# Notebook: a minibinder against an SseB N-terminal domain-containing protein

The target was the SseB protein N-terminal domain-containing protein from *Kytococcus*, and the binder was a 68-residue minibinder. Every structure and every outcome below was computed; nothing was measured at the bench.

Target sequence: MDLAMPAPNETDRLHAMTRNRGDQDTITALWKVGFALPRWWFLPAGPEGSVAPAAAEIEGVMMLLGFTSSERARHFAVEQGMIDPEQPADLLAKEPIEIVRGAGDFLTAGIKGVVMDVHISGWFAPFEGLGPMWRRATGTPLD

Starting binder sequence: KIFIFFFHILEDTIEIFVREGKNPAKEFKVPKSIKIKKMKAKRIGDDIYVIIETEDGERKILRRNLNQ

Predicted complex (target, then binder):
Amino acid sequence: MDLAMPAPNETDRLHAMTRNRGDQDTITALWKVGFALPRWWFLPAGPEGSVAPAAAEIEGVMMLLGFTSSERARHFAVEQGMIDPEQPADLLAKEPIEIVRGAGDFLTAGIKGVVMDVHISGWFAPFEGLGPMWRRATGTPLD
Amino acid sequence: KIFIFFFHILEDTIEIFVREGKNPAKEFKVPKSIKIKKMKAKRIGDDIYVIIETEDGERKILRRNLNQ
């Protein structure tokens, strides 16, 4: 069964722009759109009743796996053989601010950053820089 | 296929669950005092290894058998 590629979204275009021009304004524009999403999507992992978002080692760095849509998260899970193409995906949805606020806990676990849509565009930031980026991109406090 | 990690942070311990594809996740435990710099997993036959590099340069290698 062929797995259809998820439709492009605005973060794909903005990420491509950061590869052409990696200045602060271009990077901030990408994260502004990313942080404005109502939900980031994650793969559930862990024992029943204690589920947290999954991470993976990406080029030697442990990264939280985030997705800009549930379709993209499901697509990744099927691509990795975690579920069958006909199987419904059980996913976690979190507001982006929850992830920013949780940076300290992720760092304690050894998760160094977040990567969005790892199998498509793969834009990322270290958790140490996520708070500063939130403030720059949204202009709103984290508290 | 990549290895999917889940971390459960307790008072003195970090529980690490590692999964590849549809295989059951395997649990590894490390002291919370370990400062993890890098971590990766590798499968060799029926064993899953987790290789941890700490901030102070130590390497720790943990192993679990998929059939246990």

The site poses a mixed chemical problem. Much of the target's surface here is nonpolar: Leu43, Pro44, Ala55, Met62 and Leu65 on strands, Phe76 and Ala109 on helices, and a loop running from Ala45 through Ala54. Around it lie charged residues, including Glu57, Asp84 and Lys112, and exposed backbone that can hydrogen-bond. A binder must cover the greasy part without stranding polar groups, and still answer the charges. In the starting design, strand 1 of the binder (residues 4 to 9) covered most of this surface, while Lys22 and Glu55 made salt bridges with the target's Asp84 and Lys112. This design was the first current lead.

## The leading loop and strand 1

The first candidate carried p.Ile2Met/p.Phe3Glu/p.Ile9Tyr/p.Gly21Phe and was strongly disfavored by the calculation. In the lead, Ile2 packed against the target's Phe76 and Gln80 and bonded to Gln80 through its backbone, while Ile9 lay on Thr108 and Ala109. The model could not place the new side chains reliably. One possible reason is the negative charge of Glu3, brought close to the target's Ala55 and Ala56. The starting design stayed in the lead.

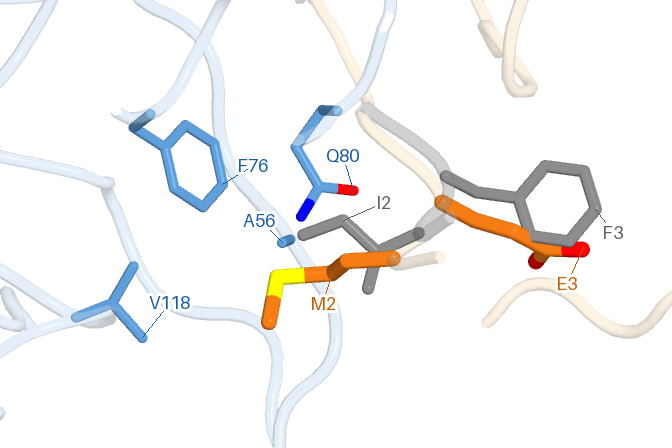
Close-up of p.Ile2Met/p.Phe3Glu near the target's Ala56, Phe76, Gln80 and Val118, with old side chains gray, new ones orange and the target's residues blue. The close-ups each come from a single predicted structure, whose polar contacts are dashed; the text follows the consensus of the predictions, so the two can differ.

The next candidate, p.Ile2Trp/p.Phe6Leu/p.Phe7Ala/p.Lys40His, was a poorer predicted binder than the starting design, which was kept. Phe6 had covered the target's Ala45, Gly46, Pro47 and Ala52, and Phe7 had covered Met62, Ala109 and Ile111. No trustworthy new contacts were predicted, but Ala7 is much smaller than Phe and probably left nonpolar surface uncovered.

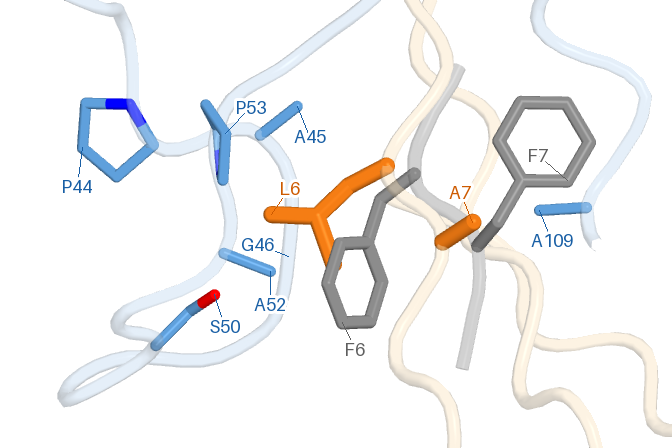
Close-up of p.Phe6Leu/p.Phe7Ala near the target's Pro44, Ala45, Gly46, Ser50, Ala52, Pro53 and Ala109.

With p.Phe7Gln/p.Ile9Thr/p.Phe17Tyr/p.Glu55Met, the candidate scored below the current lead, and none of these substitutions was carried forward. Phe7 and Ile9 had faced nonpolar parts of the target, and Glu55 had paired with its Lys112. The new pose was too uncertain to read, though polar side chains at 7 and 9 may suit that surface poorly, and Met55 cannot form a salt bridge.

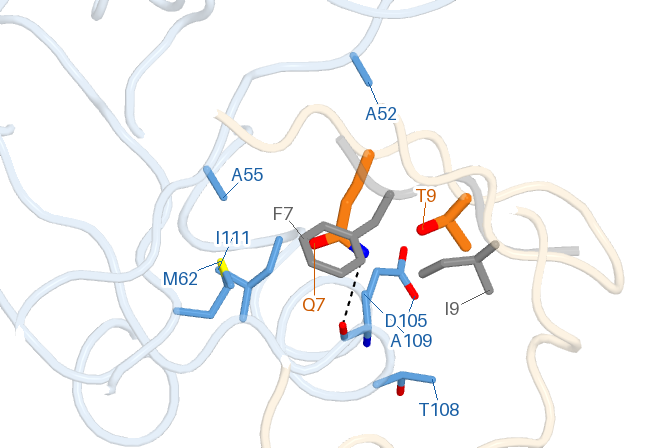
Close-up of p.Phe7Gln/p.Ile9Thr near the target's Ala52, Ala55, Met62, Asp105, Thr108, Ala109 and Ile111.

## Strand 1 against the Ala45 to Ala54 loop

Candidate p.Ile4Val/p.Phe6Tyr was a near tie with the starting design, which stayed in place. Val4 still packed on the target's Ala54 and Met82, as Ile4 had. Tyr6 kept Ala45, Gly46 and Pro47 but no longer reached Ala52. Both exchanges were modest in size, which may be why the prediction hardly moved.

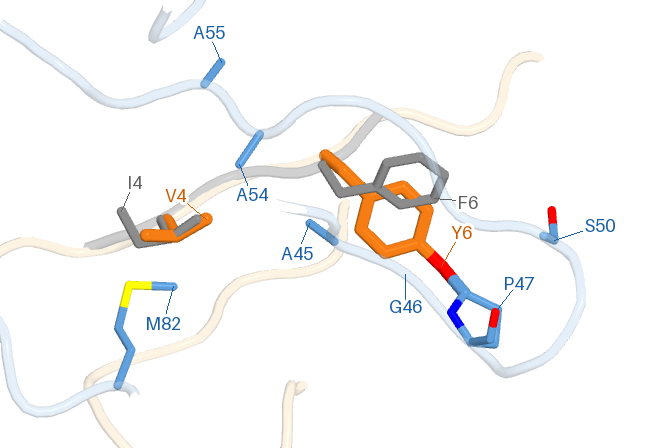
Close-up of p.Phe6Tyr/p.Ile4Val near the target's Ala45, Gly46, Pro47, Ser50, Ala54, Ala55 and Met82.

Tyr6 returned in p.Phe6Tyr/p.Ile9Leu/p.Thr13Val, and this candidate was favored by the calculation. It became the current lead, with all three substitutions carried forward. Tyr6 now packed on the target's Ala45, Gly46 and Ala52, and its side chain hydrogen-bonded to the backbone of Gly46. Leu9 lay on Asp105 and Thr108, whereas residue 13 had no steady contact before or after. The tyrosine hydroxyl probably helped by adding a polar link to a nonpolar ring, but the three changes were not separated.

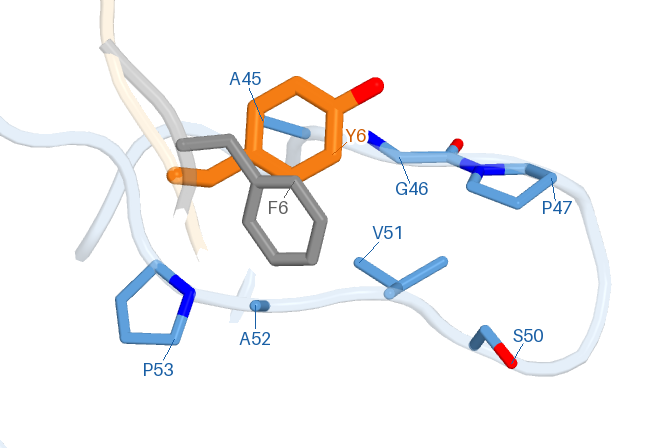
Close-up of p.Phe6Tyr near the target's Ala45, Gly46, Pro47, Ser50, Val51, Ala52 and Pro53.

Built on that lead, p.His8Phe/p.Lys60Ile was a far better predicted binder, and both substitutions were retained. His8 had packed on the target's Ser50 and hydrogen-bonded to its backbone; Phe8 instead covered Gly46, Val51 and Ala52. Tyr6 shifted as well, giving up its bond to Gly46 and packing on Pro44 and Pro53. A nonpolar ring likely suits this patch better than histidine, although Ile60, which had no steady contact, was never tested apart.

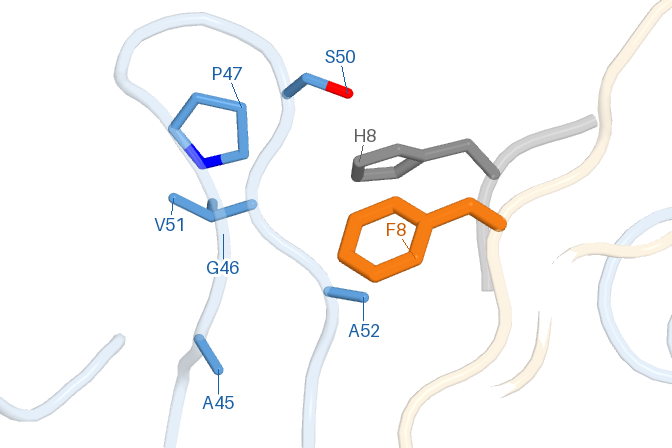
Close-up of p.His8Phe near the target's Ala45, Gly46, Ser50, Val51, Ala52 and Pro47.

## Core strand positions and the Lys22 loop

Candidate p.Ile4Leu/p.Phe5Arg/p.Tyr6Leu scored far below the current lead and was dropped. Phe5 had packed on the target's Ala55 and Met62 while pairing backbone to backbone with Ala55; Ile4 had covered Ala54, Phe76 and Met82. The replacements had no dependable placement. The likeliest liability is Arg5, a charged side chain at a nonpolar position.

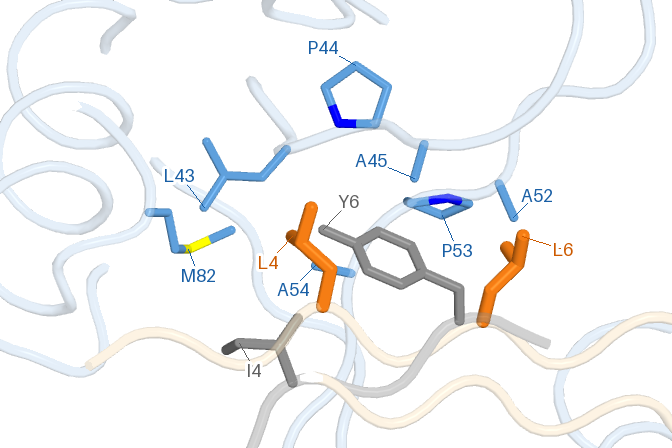
Close-up of p.Tyr6Leu/p.Ile4Leu, laid onto the earlier design's pose, near the target's Leu43, Pro44, Ala45, Ala52, Pro53, Ala54 and Met82.

The pair p.Ile4Met/p.Lys22Arg was disfavored, so Ile4 and Lys22 remained. The contacts do not account for this: Met4 kept the target's Ala54, Phe76 and Met82 and added Leu65 and Gln80, while Arg22 kept the salt bridge with Asp84 and gained bonds to the backbone of Gly81 and Ile83. Arg19 did lose its packing on Met82, but that alone is thin evidence.

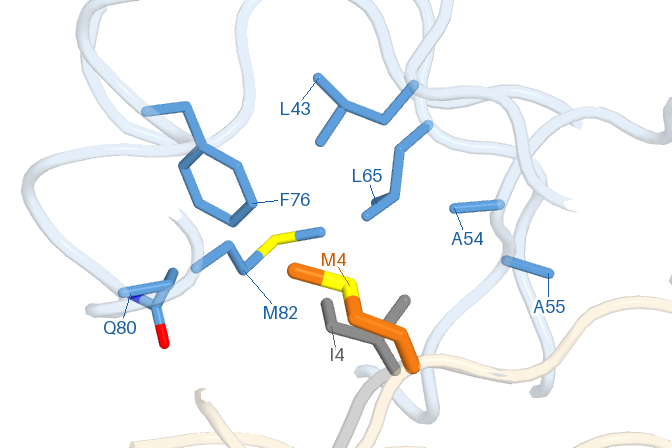
Close-up of p.Ile4Met near the target's Leu43, Ala54, Ala55, Leu65, Phe76, Gln80 and Met82.

## Acidic side chains facing Ser50

Candidate p.Ile2Leu/p.Tyr6Glu/p.Phe8Asp was a much poorer predicted binder, and the lead was unchanged. Leu2 kept its backbone bond to the target's Gln80 and added packing on Phe76 and Gln80. Glu6 bonded to Ser50 and the backbone of Gly46, yet lost Pro44, Pro53 and Ala54. Asp8 only grazed Ala52. Putting acids where aromatic rings had covered nonpolar surface is a plausible cause.

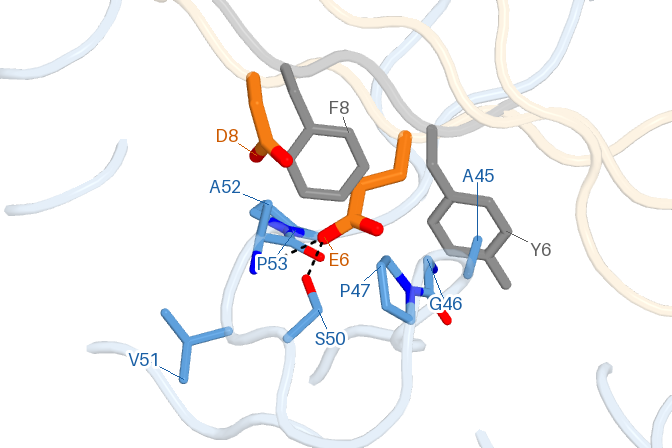
Close-up of p.Tyr6Glu/p.Phe8Asp near the target's Ala45, Gly46, Pro47, Ser50, Val51, Ala52 and Pro53.

Phe8 was left intact in p.Lys1Met/p.Ile2Leu/p.Tyr6Glu/p.Val13Thr, which still ranked below the current lead, by a plain rather than a large margin. Glu6 again bonded to the target's Ser50, and to the backbone of Ala45 and Gly46, but gave up Pro44, Pro53 and Ala54. Those new bonds may not repay the lost nonpolar cover. The other substitutions prevent a firm assignment.

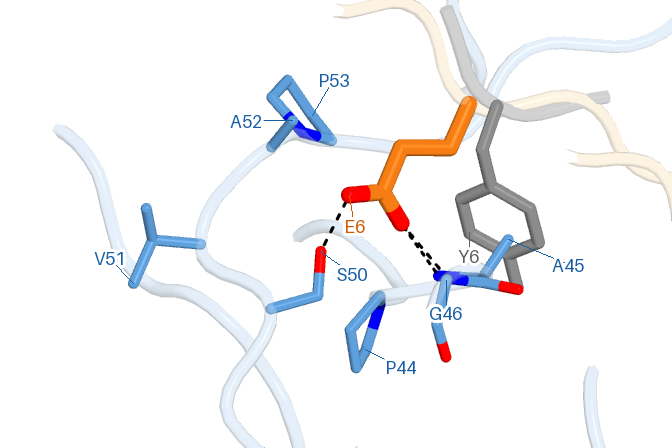
Close-up of p.Tyr6Glu near the target's Pro44, Ala45, Gly46, Ser50, Val51, Ala52 and Pro53.

## The Gln80 contact and the ends of strand 1

Candidate p.Ile2Met/p.Phe3Glu/p.Phe7Tyr was strongly disfavored, and nothing from it was kept. Phe7 had packed on the target's Met62, Ala109 and Ile111. The altered residues could not be positioned with confidence; a hydroxyl at 7 and a charge at 3 may both be unwelcome beside nonpolar neighbors.

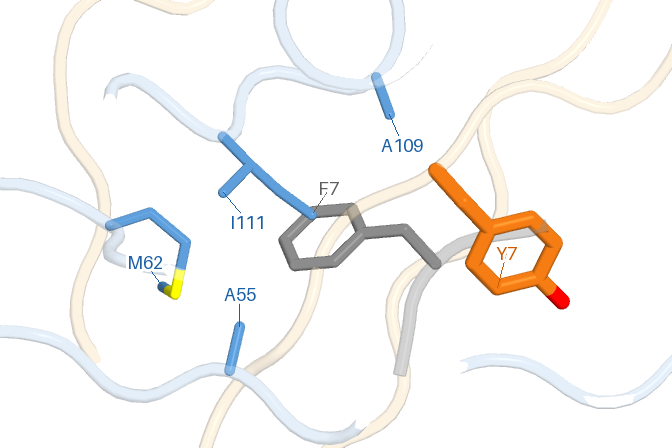
Close-up of p.Phe7Tyr, laid onto the earlier design's pose, near the target's Ala55, Met62, Ala109 and Ile111.

With p.Lys1Leu/p.Ile2Ala/p.Phe8Ile/p.Lys40Tyr, the candidate fell far below the lead, which was retained. Leu1 moved onto the target's Ala56, Leu65 and Phe76 and took up a backbone bond to Gln80, but Ala2 lost all steady contact. Ile8 merely brushed Ser50 and Ala52, and Tyr40 still packed on Glu57. Ile8 is smaller than Phe and lacks its ring, which probably cost coverage.

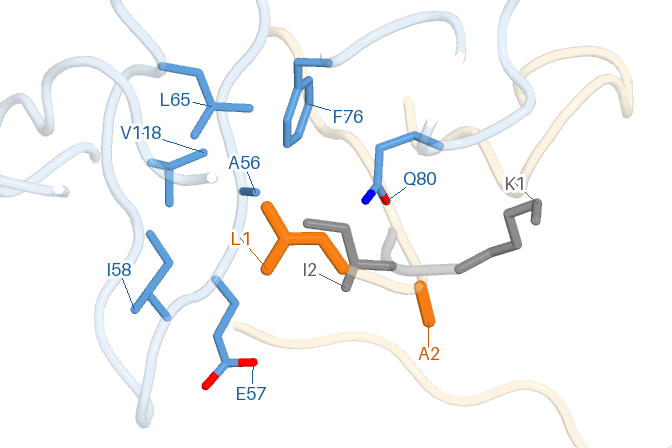
Close-up of p.Lys1Leu/p.Ile2Ala, with the old binder laid onto the new pose, near the target's Ala56, Glu57, Ile58, Leu65, Phe76, Gln80 and Val118.

Candidate p.Ile2Val/p.Tyr6Ile/p.Phe8Glu/p.Lys38Ala was also a far poorer predicted binder and was set aside. Val2 preserved the backbone bond to the target's Gln80. Ile6 held Ala45 and Ala54 but not Pro44 or Pro53, Glu8 traded Gly46 and Val51 for a bond to Ser50, and Ala38 lost Gly60. An acid at 8 again seems ill matched to a mostly nonpolar patch.

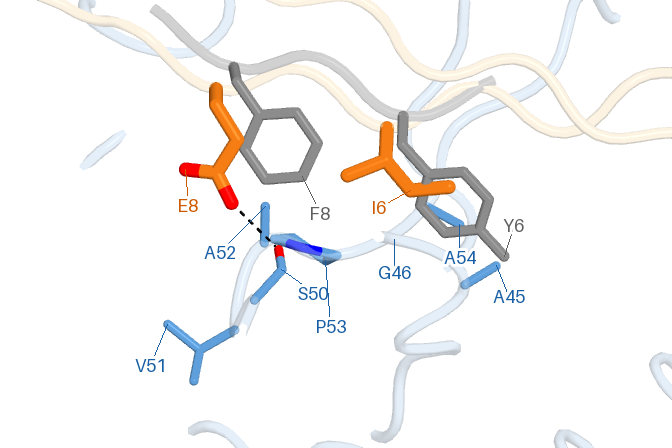
Close-up of p.Tyr6Ile/p.Phe8Glu near the target's Ala45, Gly46, Ser50, Val51, Ala52, Pro53 and Ala54.

Candidate p.Ile4Val/p.Phe8Ser/p.Lys22Ile scored far lower than the lead, which did not change. The prediction offered no reliable new arrangement. Ser8 is small and polar where Phe8 had covered the target's Gly46, Val51 and Ala52, and Ile22 cannot pair with Asp84; either loss could plausibly contribute.

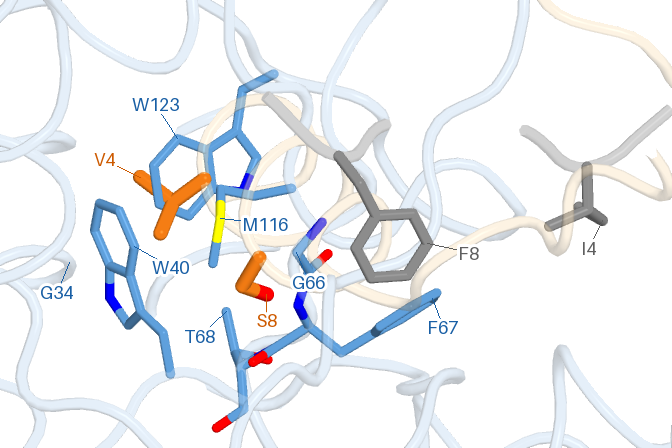
Close-up of p.Ile4Val/p.Phe8Ser, laid onto the earlier design's pose, near the target's Gly34, Trp40, Gly66, Phe67, Thr68, Met116 and Trp123.

Candidate p.Ile2Leu/p.Ile4Thr/p.Phe5Met was heavily disfavored, leaving Ile2, Ile4 and Phe5 in place. Ile4 had packed on the target's Ala54, Phe76 and Met82, and Phe5 on Ala55 and Met62. The new contacts were unresolved, but Thr4 is more polar than Ile and may fit that nonpolar cluster less well.

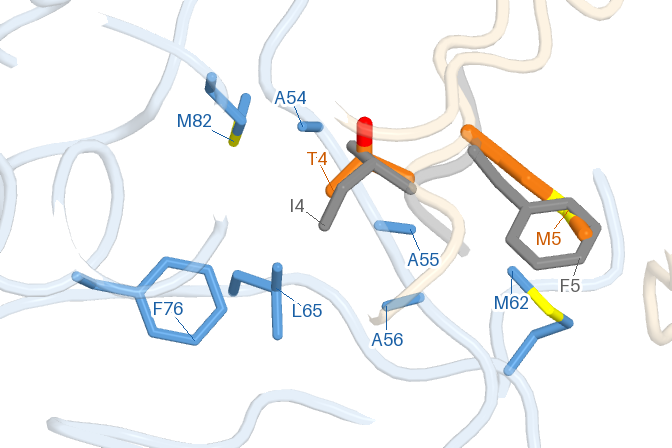
Close-up of p.Phe5Met/p.Ile4Thr near the target's Ala54, Ala55, Ala56, Met62, Leu65, Phe76 and Met82.

## Position 8, the Lys112 side and the neighboring strand

Candidate p.Phe8His/p.Ile36Glu was a far poorer predicted binder, so Phe8 and Ile36 stayed. His8 packed only on the target's Ser50, losing Gly46, Val51 and Ala52. Glu36 exchanged a backbone bond to Lys112 for a salt bridge with it. That added charge pairing evidently did not rescue the prediction, perhaps because the nonpolar cover at 8 was gone.

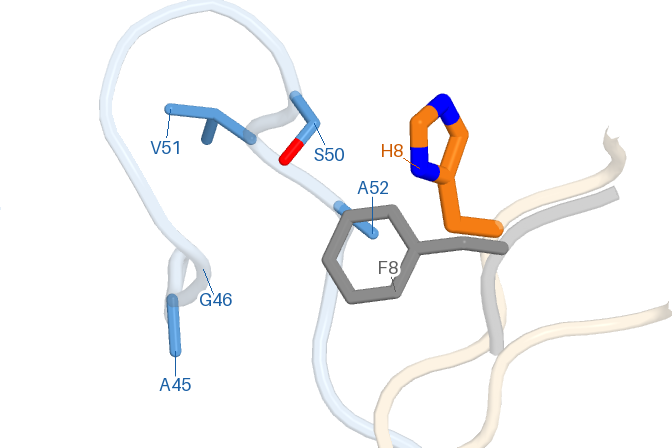
Close-up of p.Phe8His near the target's Ala45, Gly46, Ser50, Val51 and Ala52.

Candidate p.Lys1Met/p.Tyr6Trp/p.Phe8Asp was disfavored by a wide margin and discarded. Trp6 is aromatic like Tyr6 but bulkier, and its placement was unclear. Asp8 brought a charge to the patch formed by the target's Gly46, Val51 and Ala52, a likely though unisolated handicap.

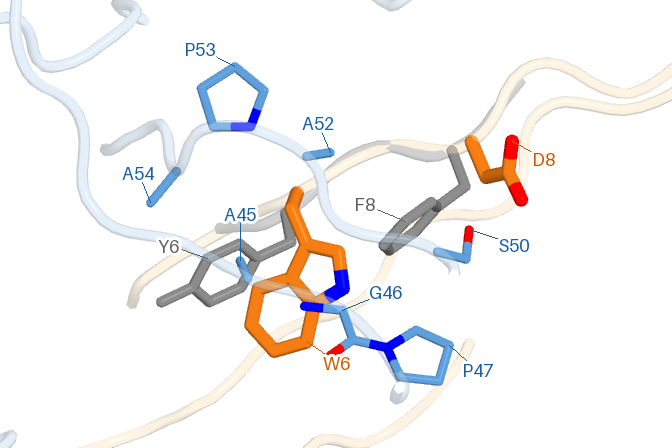
Close-up of p.Tyr6Trp/p.Phe8Asp near the target's Ala45, Gly46, Pro47, Ser50, Ala52, Pro53 and Ala54.

Candidate p.Phe3Leu/p.Phe5Met/p.Leu9Ile/p.Lys22Arg scored far below the current lead, and its substitutions were not kept. Leu9 had packed on the target's Asp105, Thr108 and Ala109. With no settled pose, the contacts cannot explain the drop; losing the aromatic ring at 5 is one possibility.

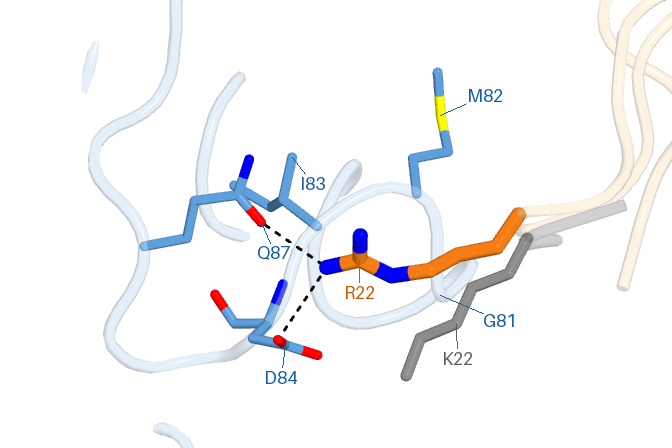
Close-up of p.Lys22Arg near the target's Gly81, Met82, Ile83, Asp84 and Gln87.

Candidate p.Phe3Tyr/p.Phe7Ile/p.Glu20Asn/p.Ile48Leu scored above the lead and replaced it, with all four substitutions kept. Ile7 held the target's Ala109 and Ile111 but released Met62. Tyr3 touched Ala55 and Ala56 only lightly, as Phe3 had, and residues 20 and 48 had no steady contact. Ile7, smaller than Phe yet still nonpolar, may fit better, but the contacts do not settle which change mattered.

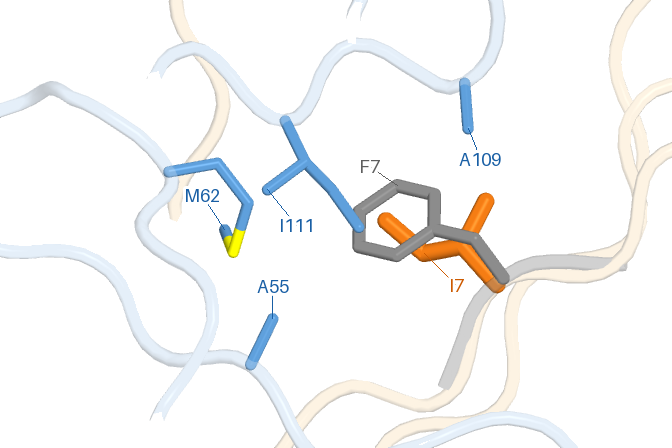
Close-up of p.Phe7Ile near the target's Ala55, Met62, Ala109 and Ile111.

## The assembled interface

That candidate was the overall best, and a far better predicted binder than the starting design. It combined Tyr3, Tyr6, Ile7, Phe8, Leu9, Val13, Asn20, Leu48 and Ile60.

Best binder sequence: KIYIFYIFLLEDVIEIFVRNGKNPAKEFKVPKSIKIKKMKAKRIGDDLYVIIETEDGERIILRRNLNQ

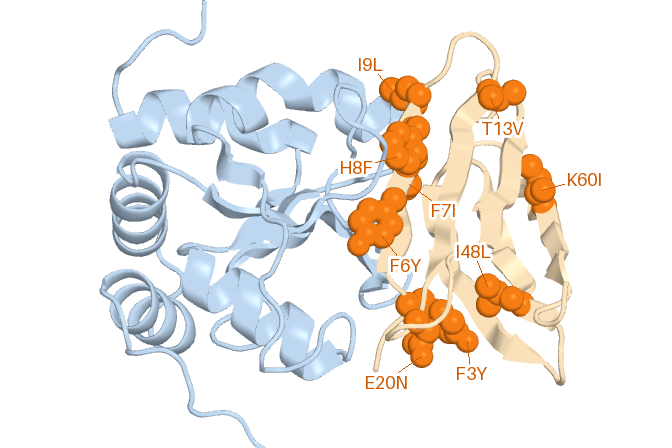
The whole final complex, with the target pale blue, the binder pale orange and the side chains that differ from the start shown as orange spheres.

## What this target wants from a binder

The predictions favor a mostly nonpolar strand 1. Position 8 has the most consistent pattern: Phe arrived with a large gain, and every candidate replacing it with His, Ile, Ser, Asp or Glu fell far behind, though always alongside other changes. At position 6, Tyr is favored to cover the target's Pro44 to Ala54 region; Leu, Ile, Trp and Glu all appeared in losing candidates.

Position 7 seems to want a mid-sized nonpolar side chain. Ile came with a gain, while Ala, Gln and Tyr came with losses. Leu is favored at 9, Phe at 5 and Ile at 4, although Val4 once made little difference. Ile2 is worth keeping beside the target's Gln80, but its backbone bond is not enough: candidates with Leu2 or Val2 kept it and still lost.

At the rim, the predictions favor keeping Lys22 opposite the target's Asp84 and Glu55 opposite its Lys112. What they advise against is acid at 6 or 8, or charge at 3 or 5, even where an acid finds a new hydrogen bond. Because substitutions were nearly always tested in groups, these are leanings, not isolated effects.